The starting design was a nanobody that brought all three of its CDR loops against an Ole e 1 family pollen allergen from the Asteraceae. All structures and binding outcomes here were computed, with no affinity measurements behind them.

Target sequence: MANYAAFMTLSLFTIILMSIADPVASRGNNAGSAGSSSSGEAFVVQGKVYCDPCRIQFPTKISYPIPNAKVVLVCRAREQSGESYNVEGTSDASGMYSITATGDHEEEICDVHVTESPDSKCPEVMDDERSARVSLTDKNGVRGNIRPANPIGFMVKEVDPRCKEILAEIGIIGL

Starting nanobody: QVQLVESGGGLVQPGRSLRLSCAASGYILGVELTAWYRQAPGKQRELVASIFTPSRIIYADSVKGRFTISRDNGKNTVYLQMNSLKPEDTAVYYCNVILDDYWGQGTQVTVSS

This is the structural model for those sequences.
């Protein structure tokens, strides 16, 4: 089913029924890095976790990456609430995370969220979670299996004194 | 390894346009927080534009309306379209990945009769 479109293009290059151009997420084991043909697609969701000392939910020159932050990819059906597909990840030393997701989530809404900050100086979760939305399907014209997500993260409790001048320099005054 | 390479600079007459490119190599940046800065002779480096998402972009007042920053995730490249160039836009333009504080080598833009 999901591969009929690929099948059509294939038809000709057909052969390609082993259409392996892409990795295959596997249900049989945790070989999410590869996977065989018709078992579905594996996607790698990548993004960054950062601290916003200016509390504008936009990075500035004094923003910094947060390592060891727990993140969760959550996919839910558009019409229903309830059961969801959840995969956890953790940011590395550069604040980068990579989450492997299996299966086609064309009919779902997928977002990446942070949970609790590992940085006591930057404890407050940003409330614009929808900015980290990703599309986890191979039927949307996007090539390859990498799905970059917008940066997400945390804020300090009290705005850094440097922010007044920084925000003025970049014209954010009045947000 | 990560590398940022700026290109597209050159000498142009006032009123003309240039398009700068910042291509990254190494692991996928995707939605890295990328900015263009510039530094004119004898001046400090200043922000020109930054892109967080396609809908969350910042421009310096001096370029607003004339410059456009954009990103092509498929090519792992960020662009700066510079229209209506003025002599005061003359500078070395740098690509910067904000959170890692990582800089390219720069590309010279000279706007002169």

Numbering runs sequentially along each chain and follows no antibody scheme. In CDR1, Val31 rested on target Pro148 and Leu33 on target Pro59 and Pro151. CDR2 gathered Phe52, Arg56 and Ile58 around target Phe58, while Leu99 in CDR3 lay against a patch that included target Lys48 and Tyr50. The binder's Glu32 and Asp100 both formed salt bridges with that lysine.

The first step, Y59R in CDR2, gave a better predicted binder and was kept. Tyrosine and arginine alike only grazed target Ile170. Binder Leu33 picked up a contact with target Tyr50, but nothing at the mutated site explained the gain.

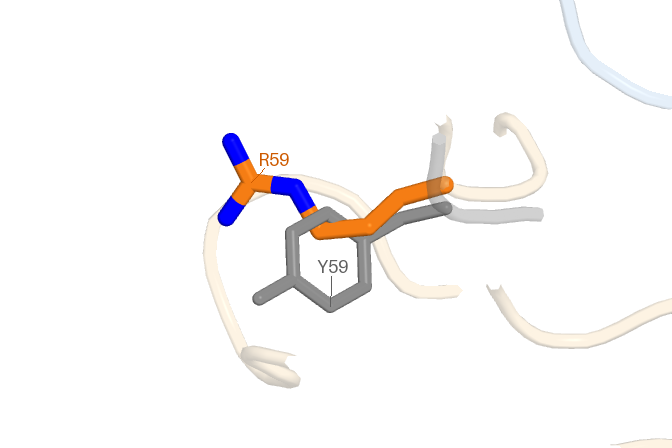
The Y59R site, with the old side chain in gray and the new in orange; target residues, blue in other close-ups, are too distant to appear. These views use one predicted model apiece and draw its polar contacts as dashes; the text goes by what most predictions agree on, which may be fewer bonds.

Next came I28N+F52Q+R56Y, which ranked far lower and was dropped. In the best design so far, binder Ile28 sat at the fringe of the interface, Phe52 covered target Phe58, Pro59 and Pro151, and binder Arg56 hydrogen-bonded to the backbone of target Gln57. The variant could not be placed reliably on the target, and no single mutation could be blamed.

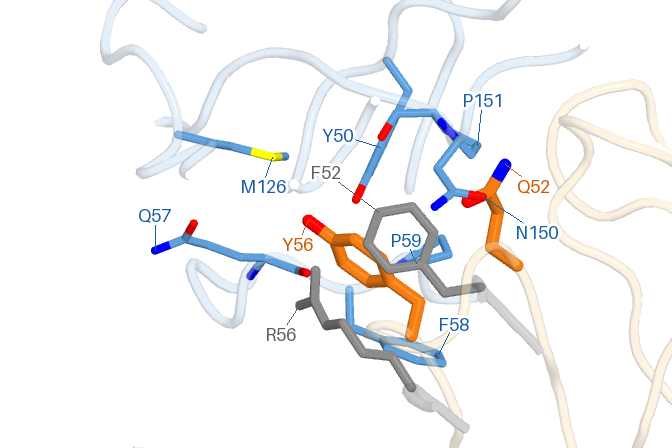
F52Q and R56Y laid onto the earlier pose, near target Gln57, Phe58, Pro59 and Pro151.

E32W in CDR1 was predicted to be damaging. The glutamate's salt bridge to target Lys48 gave way to an indole ring spread across target Lys48, Tyr50, Pro59, Ser63 and Pro151. The pose shifted, and binder Leu33 traded target Tyr50 and Pro151 for Phe58. The bulky ring may have won its contacts by displacing a neighbor. Glutamate stayed.

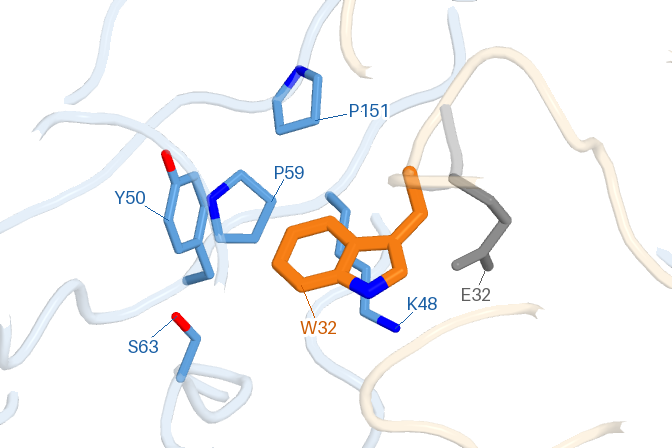
E32W with the old binder laid onto the new pose, among target Lys48, Tyr50, Pro59, Ser63 and Pro151.

The combination L33A+R56Y+I98M ranked higher and became the best design so far. Binder Ala33 kept only target Pro59 among leucine's partners. Binder Tyr56 lay against target Phe58 and hydrogen-bonded to the target backbone at Ile56, where arginine had used Gln57. In CDR3, Met98 settled onto target Pro59 and Thr60, whereas isoleucine had hardly reached the surface.

Binder Leu99 also gained target Pro59 and Pro151, while binder Glu32 lost its salt bridge. Trimming one side chain may have let others fit more closely, though the mutations' separate contributions were unknown.

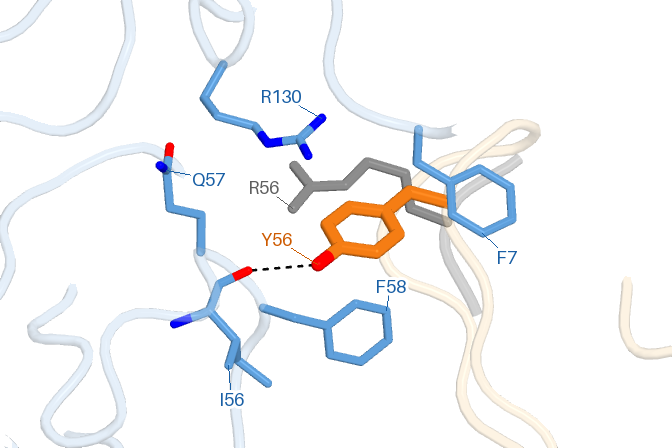
R56Y beside target Ile56, Gln57, Phe58 and Arg130.

With V31N+I58M, the nanobody was expected to be a much weaker binder, and neither mutation was retained. Binder Val31 had nestled against target Gln46, Gly47, Lys48, Met96 and Pro148, all in strands, and binder Ile58 had spanned target Phe58 and Ile170. No trustworthy pose emerged afterward. A polar amide in valine's snug site could have been costly, as could a flexible methionine in place of the branched isoleucine.

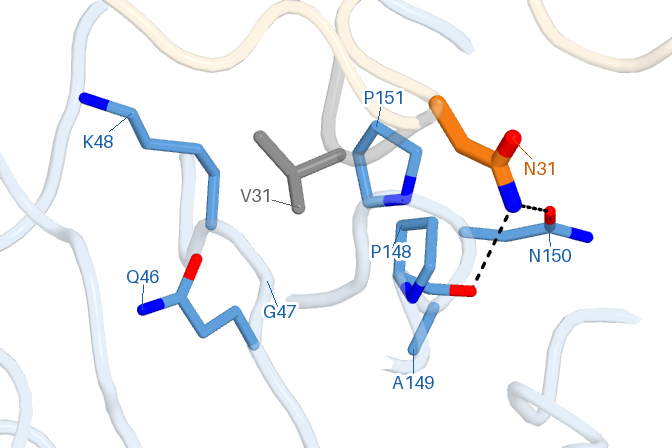
V31N with target Gln46, Gly47, Lys48 and Pro148 nearby.

I58N+L99N+D100S ranked far lower too and was discarded. It removed binder Ile58 from target Phe58 and Ile170, took binder Leu99 off the patch around target Tyr50 and Pro59, and deleted the charge that paired with target Lys48. The variant had no dependable pose, plausibly because small, neutral polar groups could replace neither the hydrophobic packing nor the salt bridge.

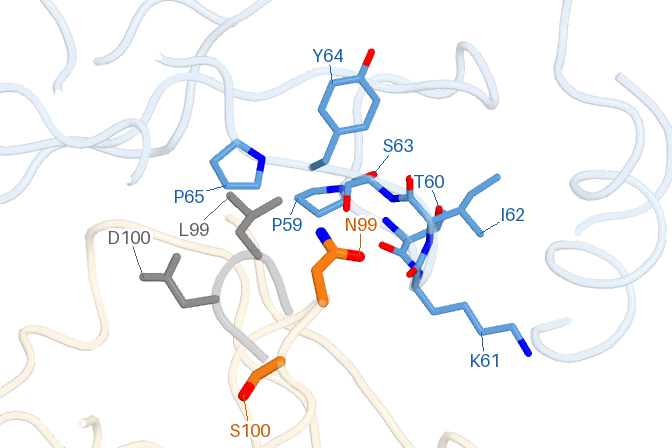
L99N and D100S laid onto the earlier pose, along the target stretch from Pro59 to Pro65.

The pair I28N+F52Q was predicted to be advantageous and was carried forward. Binder Asn28 touched target Pro148 as isoleucine had. Binder Gln52 kept target Phe58 and Pro151 but gave up Tyr50 and Pro59. Elsewhere, binder Ala33 gained target Phe58 and binder Tyr56 gained target Gln57.

These contacts offered no obvious explanation, but the history was instructive. This design differed from the much lower-ranked variant of the second step only by L33A+I98M. The same mutations could evidently fare very differently depending on the rest of the interface.

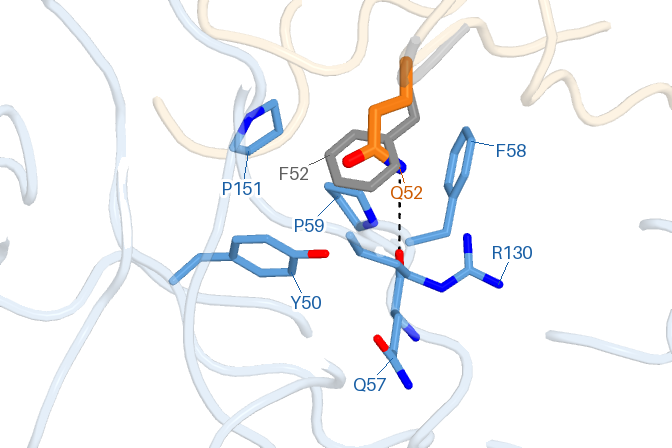
F52Q surrounded by target Tyr50, Phe58, Pro59 and Pro151.

Y56I left the ranking about where it was, so tyrosine remained. Binder Tyr56 had contacted target Gln57, Phe58 and Arg130 and hydrogen-bonded to the backbone of target Ile56. Isoleucine held on to target Phe58 alone. Either tyrosine's other contacts were worth little, or a new hydrogen bond from binder Gln52 to the backbone of target Pro59 compensated.

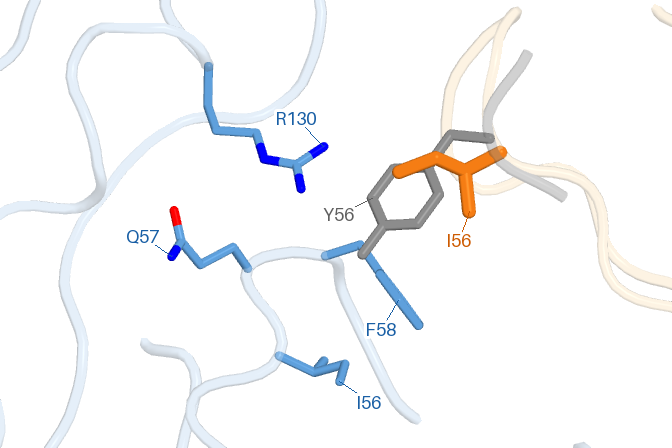
Y56I next to the target's Ile56, Gln57, Phe58 and Arg130.

At the same position, Y56W produced a poorer predicted binder and was set aside. Tryptophan still met target Gln57 and Phe58, but lacked the backbone hydrogen bond and the contact with target Arg130. Since isoleucine had lost those as well without penalty, the larger ring's bulk or shape was the likelier problem.

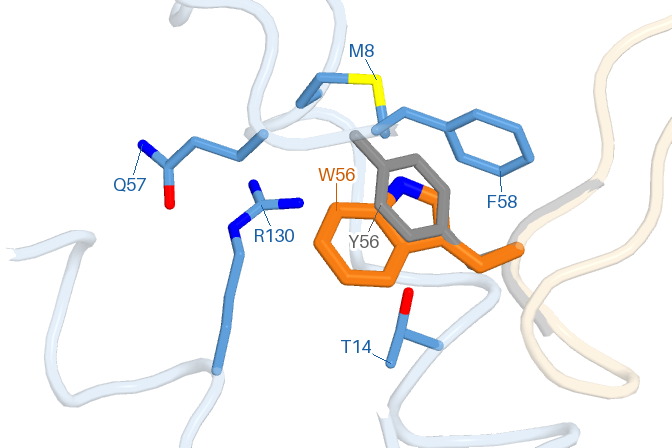
Y56W with the old binder laid onto the new pose, near target Gln57, Phe58 and Arg130.

A33D in CDR1 was predicted to be severely damaging, and alanine was retained. Its methyl group had sat against target Phe58 and Pro59, whereas the aspartate variant yielded no convincing complex. A carboxylate there would probably have had to shed water against a nonpolar surface that offered it no partner.

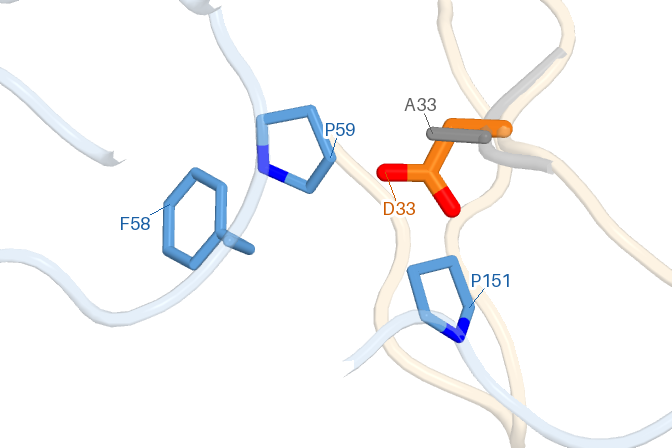
A33D facing target Phe58, Pro59 and Pro151.

After T53I in CDR2, the design ranked far lower and was not kept. Threonine had touched target Asn150, and isoleucine reached both that residue and target Pro151. Meanwhile binder Gln52 lost that proline, and binder Ala33 and Ser50 lost target Phe58. The larger side chain may have unsettled its neighbors, but Y56I had shed those same contacts harmlessly, so the size of the drop went unexplained.

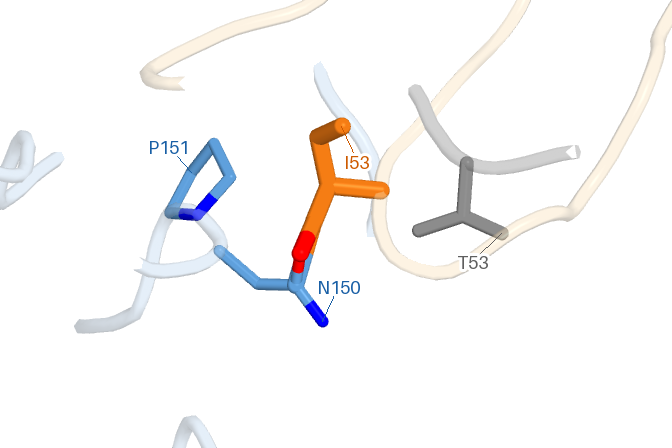
T53I alongside target Asn150 and Pro151.

Q52N was predicted to be tolerated, with no real gain, and glutamine stayed. The shorter amide kept target Phe58 but no longer reached Pro151, suggesting that this position could do without the proline.

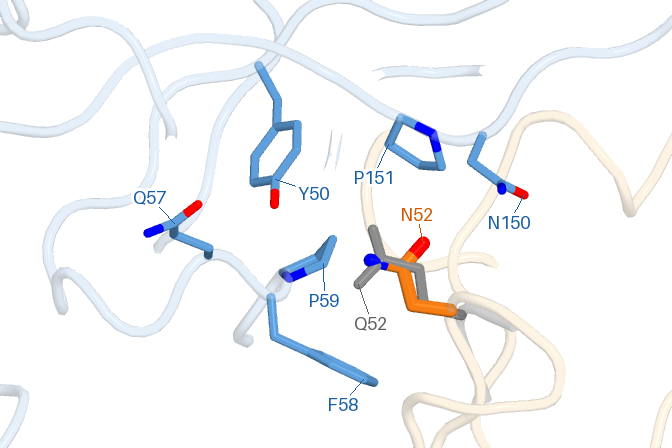
Q52N shown with target Tyr50, Phe58, Pro59 and Pro151.

Y56N also ranked about level with the best design so far and did not replace it. Of tyrosine's partners, asparagine retained only target Phe58, and the backbone hydrogen bond was gone. Both a polar and a nonpolar smaller residue had now served here, so tyrosine's extra contacts appeared dispensable.

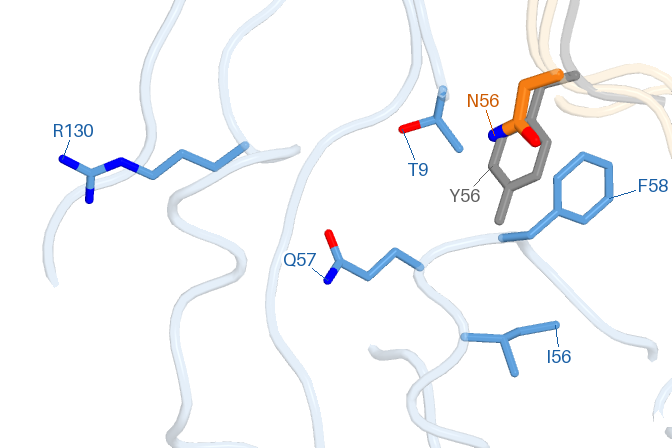
Y56N near target Ile56, Gln57, Phe58 and Arg130.

L99F in CDR3 made a far poorer predicted binder, so leucine was kept. Phenylalanine preserved the contacts with target Lys48, Tyr50, Pro59 and Ser63 and added Pro151, and binder Glu32 regained its salt bridge. However, binder Val31 lost target Lys48 and binder Ala33 lost target Phe58. Those changes hardly accounted for so large a fall, though the rigid ring may have fitted the patch less well.

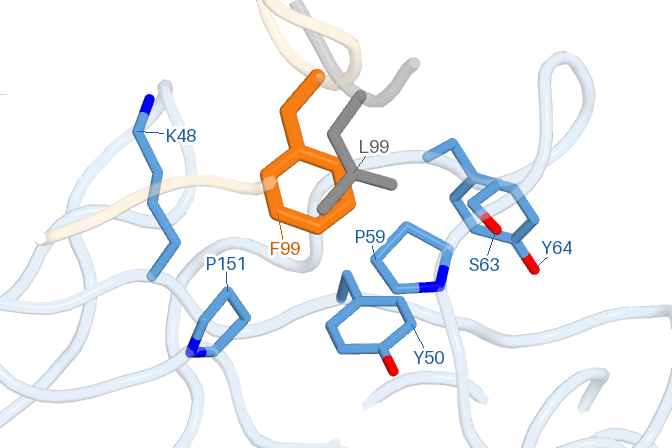
L99F against target Lys48, Tyr50, Pro59, Ser63 and Pro151.

G30V in CDR1 was expected to give a stronger binder and was adopted. Glycine had only skimmed target Pro148, Ala149 and Asn150, while valine packed against that whole stretch. Binder Leu99 also exchanged target Ser63 for Pro151. A compact hydrophobic side chain probably filled space that glycine had left empty, and may have steadied the loop.

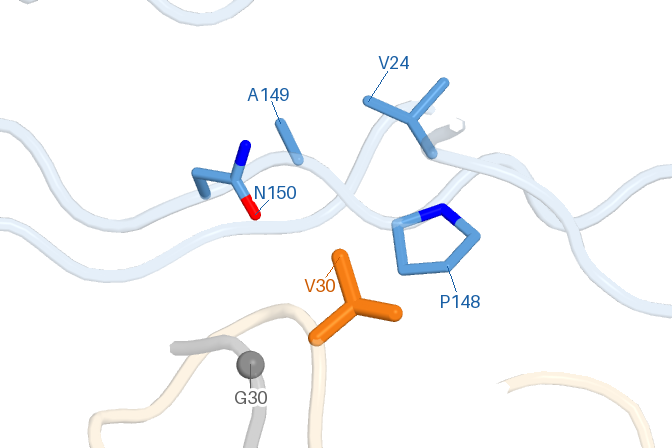
G30V beside target Pro148, Ala149 and Asn150.

That design was the best overall, carrying I28N+G30V+L33A+F52Q+R56Y+Y59R+I98M. It ranked far higher than the start, and its interface was predicted with confidence.

Final nanobody: QVQLVESGGGLVQPGRSLRLSCAASGYNLVVEATAWYRQAPGKQRELVASIQTPSYIIRADSVKGRFTISRDNGKNTVYLQMNSLKPEDTAVYYCNVMLDDYWGQGTQVTVSS

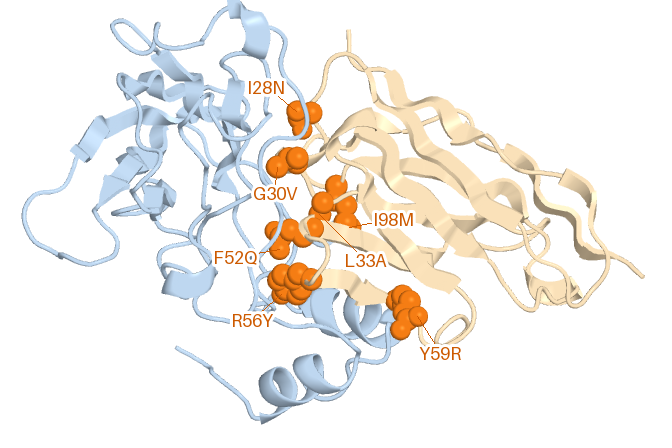
The whole final complex, with the target in pale blue, the binder in pale orange and side chains that differ from the start as orange spheres.

For this target, the predictions favored modestly sized, mostly nonpolar side chains on two adjoining surfaces. Around target Tyr50, Phe58 and Pro59, the interface rested on the binder's small Ala33 together with Ile58, Met98 and Leu99. Along target Pro148 to Asn150, it rested on binder Val30, Val31 and Thr53. Binder Asp100 supplied a negative charge for target Lys48, although it, like binder Val31, Ile58 and Met98, was never changed alone. Binder position 52 accepted either glutamine or asparagine in the later background, position 56 accepted tyrosine, isoleucine or asparagine, and position 59 favored arginine over tyrosine.

The predictions disfavored a negative charge at binder position 33, and combinations that put polar residues at 31, 58 or 99. They also went against extra bulk at several sites already in contact: tryptophan at 32 or 56, isoleucine at 53 and phenylalanine at 99. The clearest predicted benefit from added bulk came at position 30, where the binder had scarcely reached the target.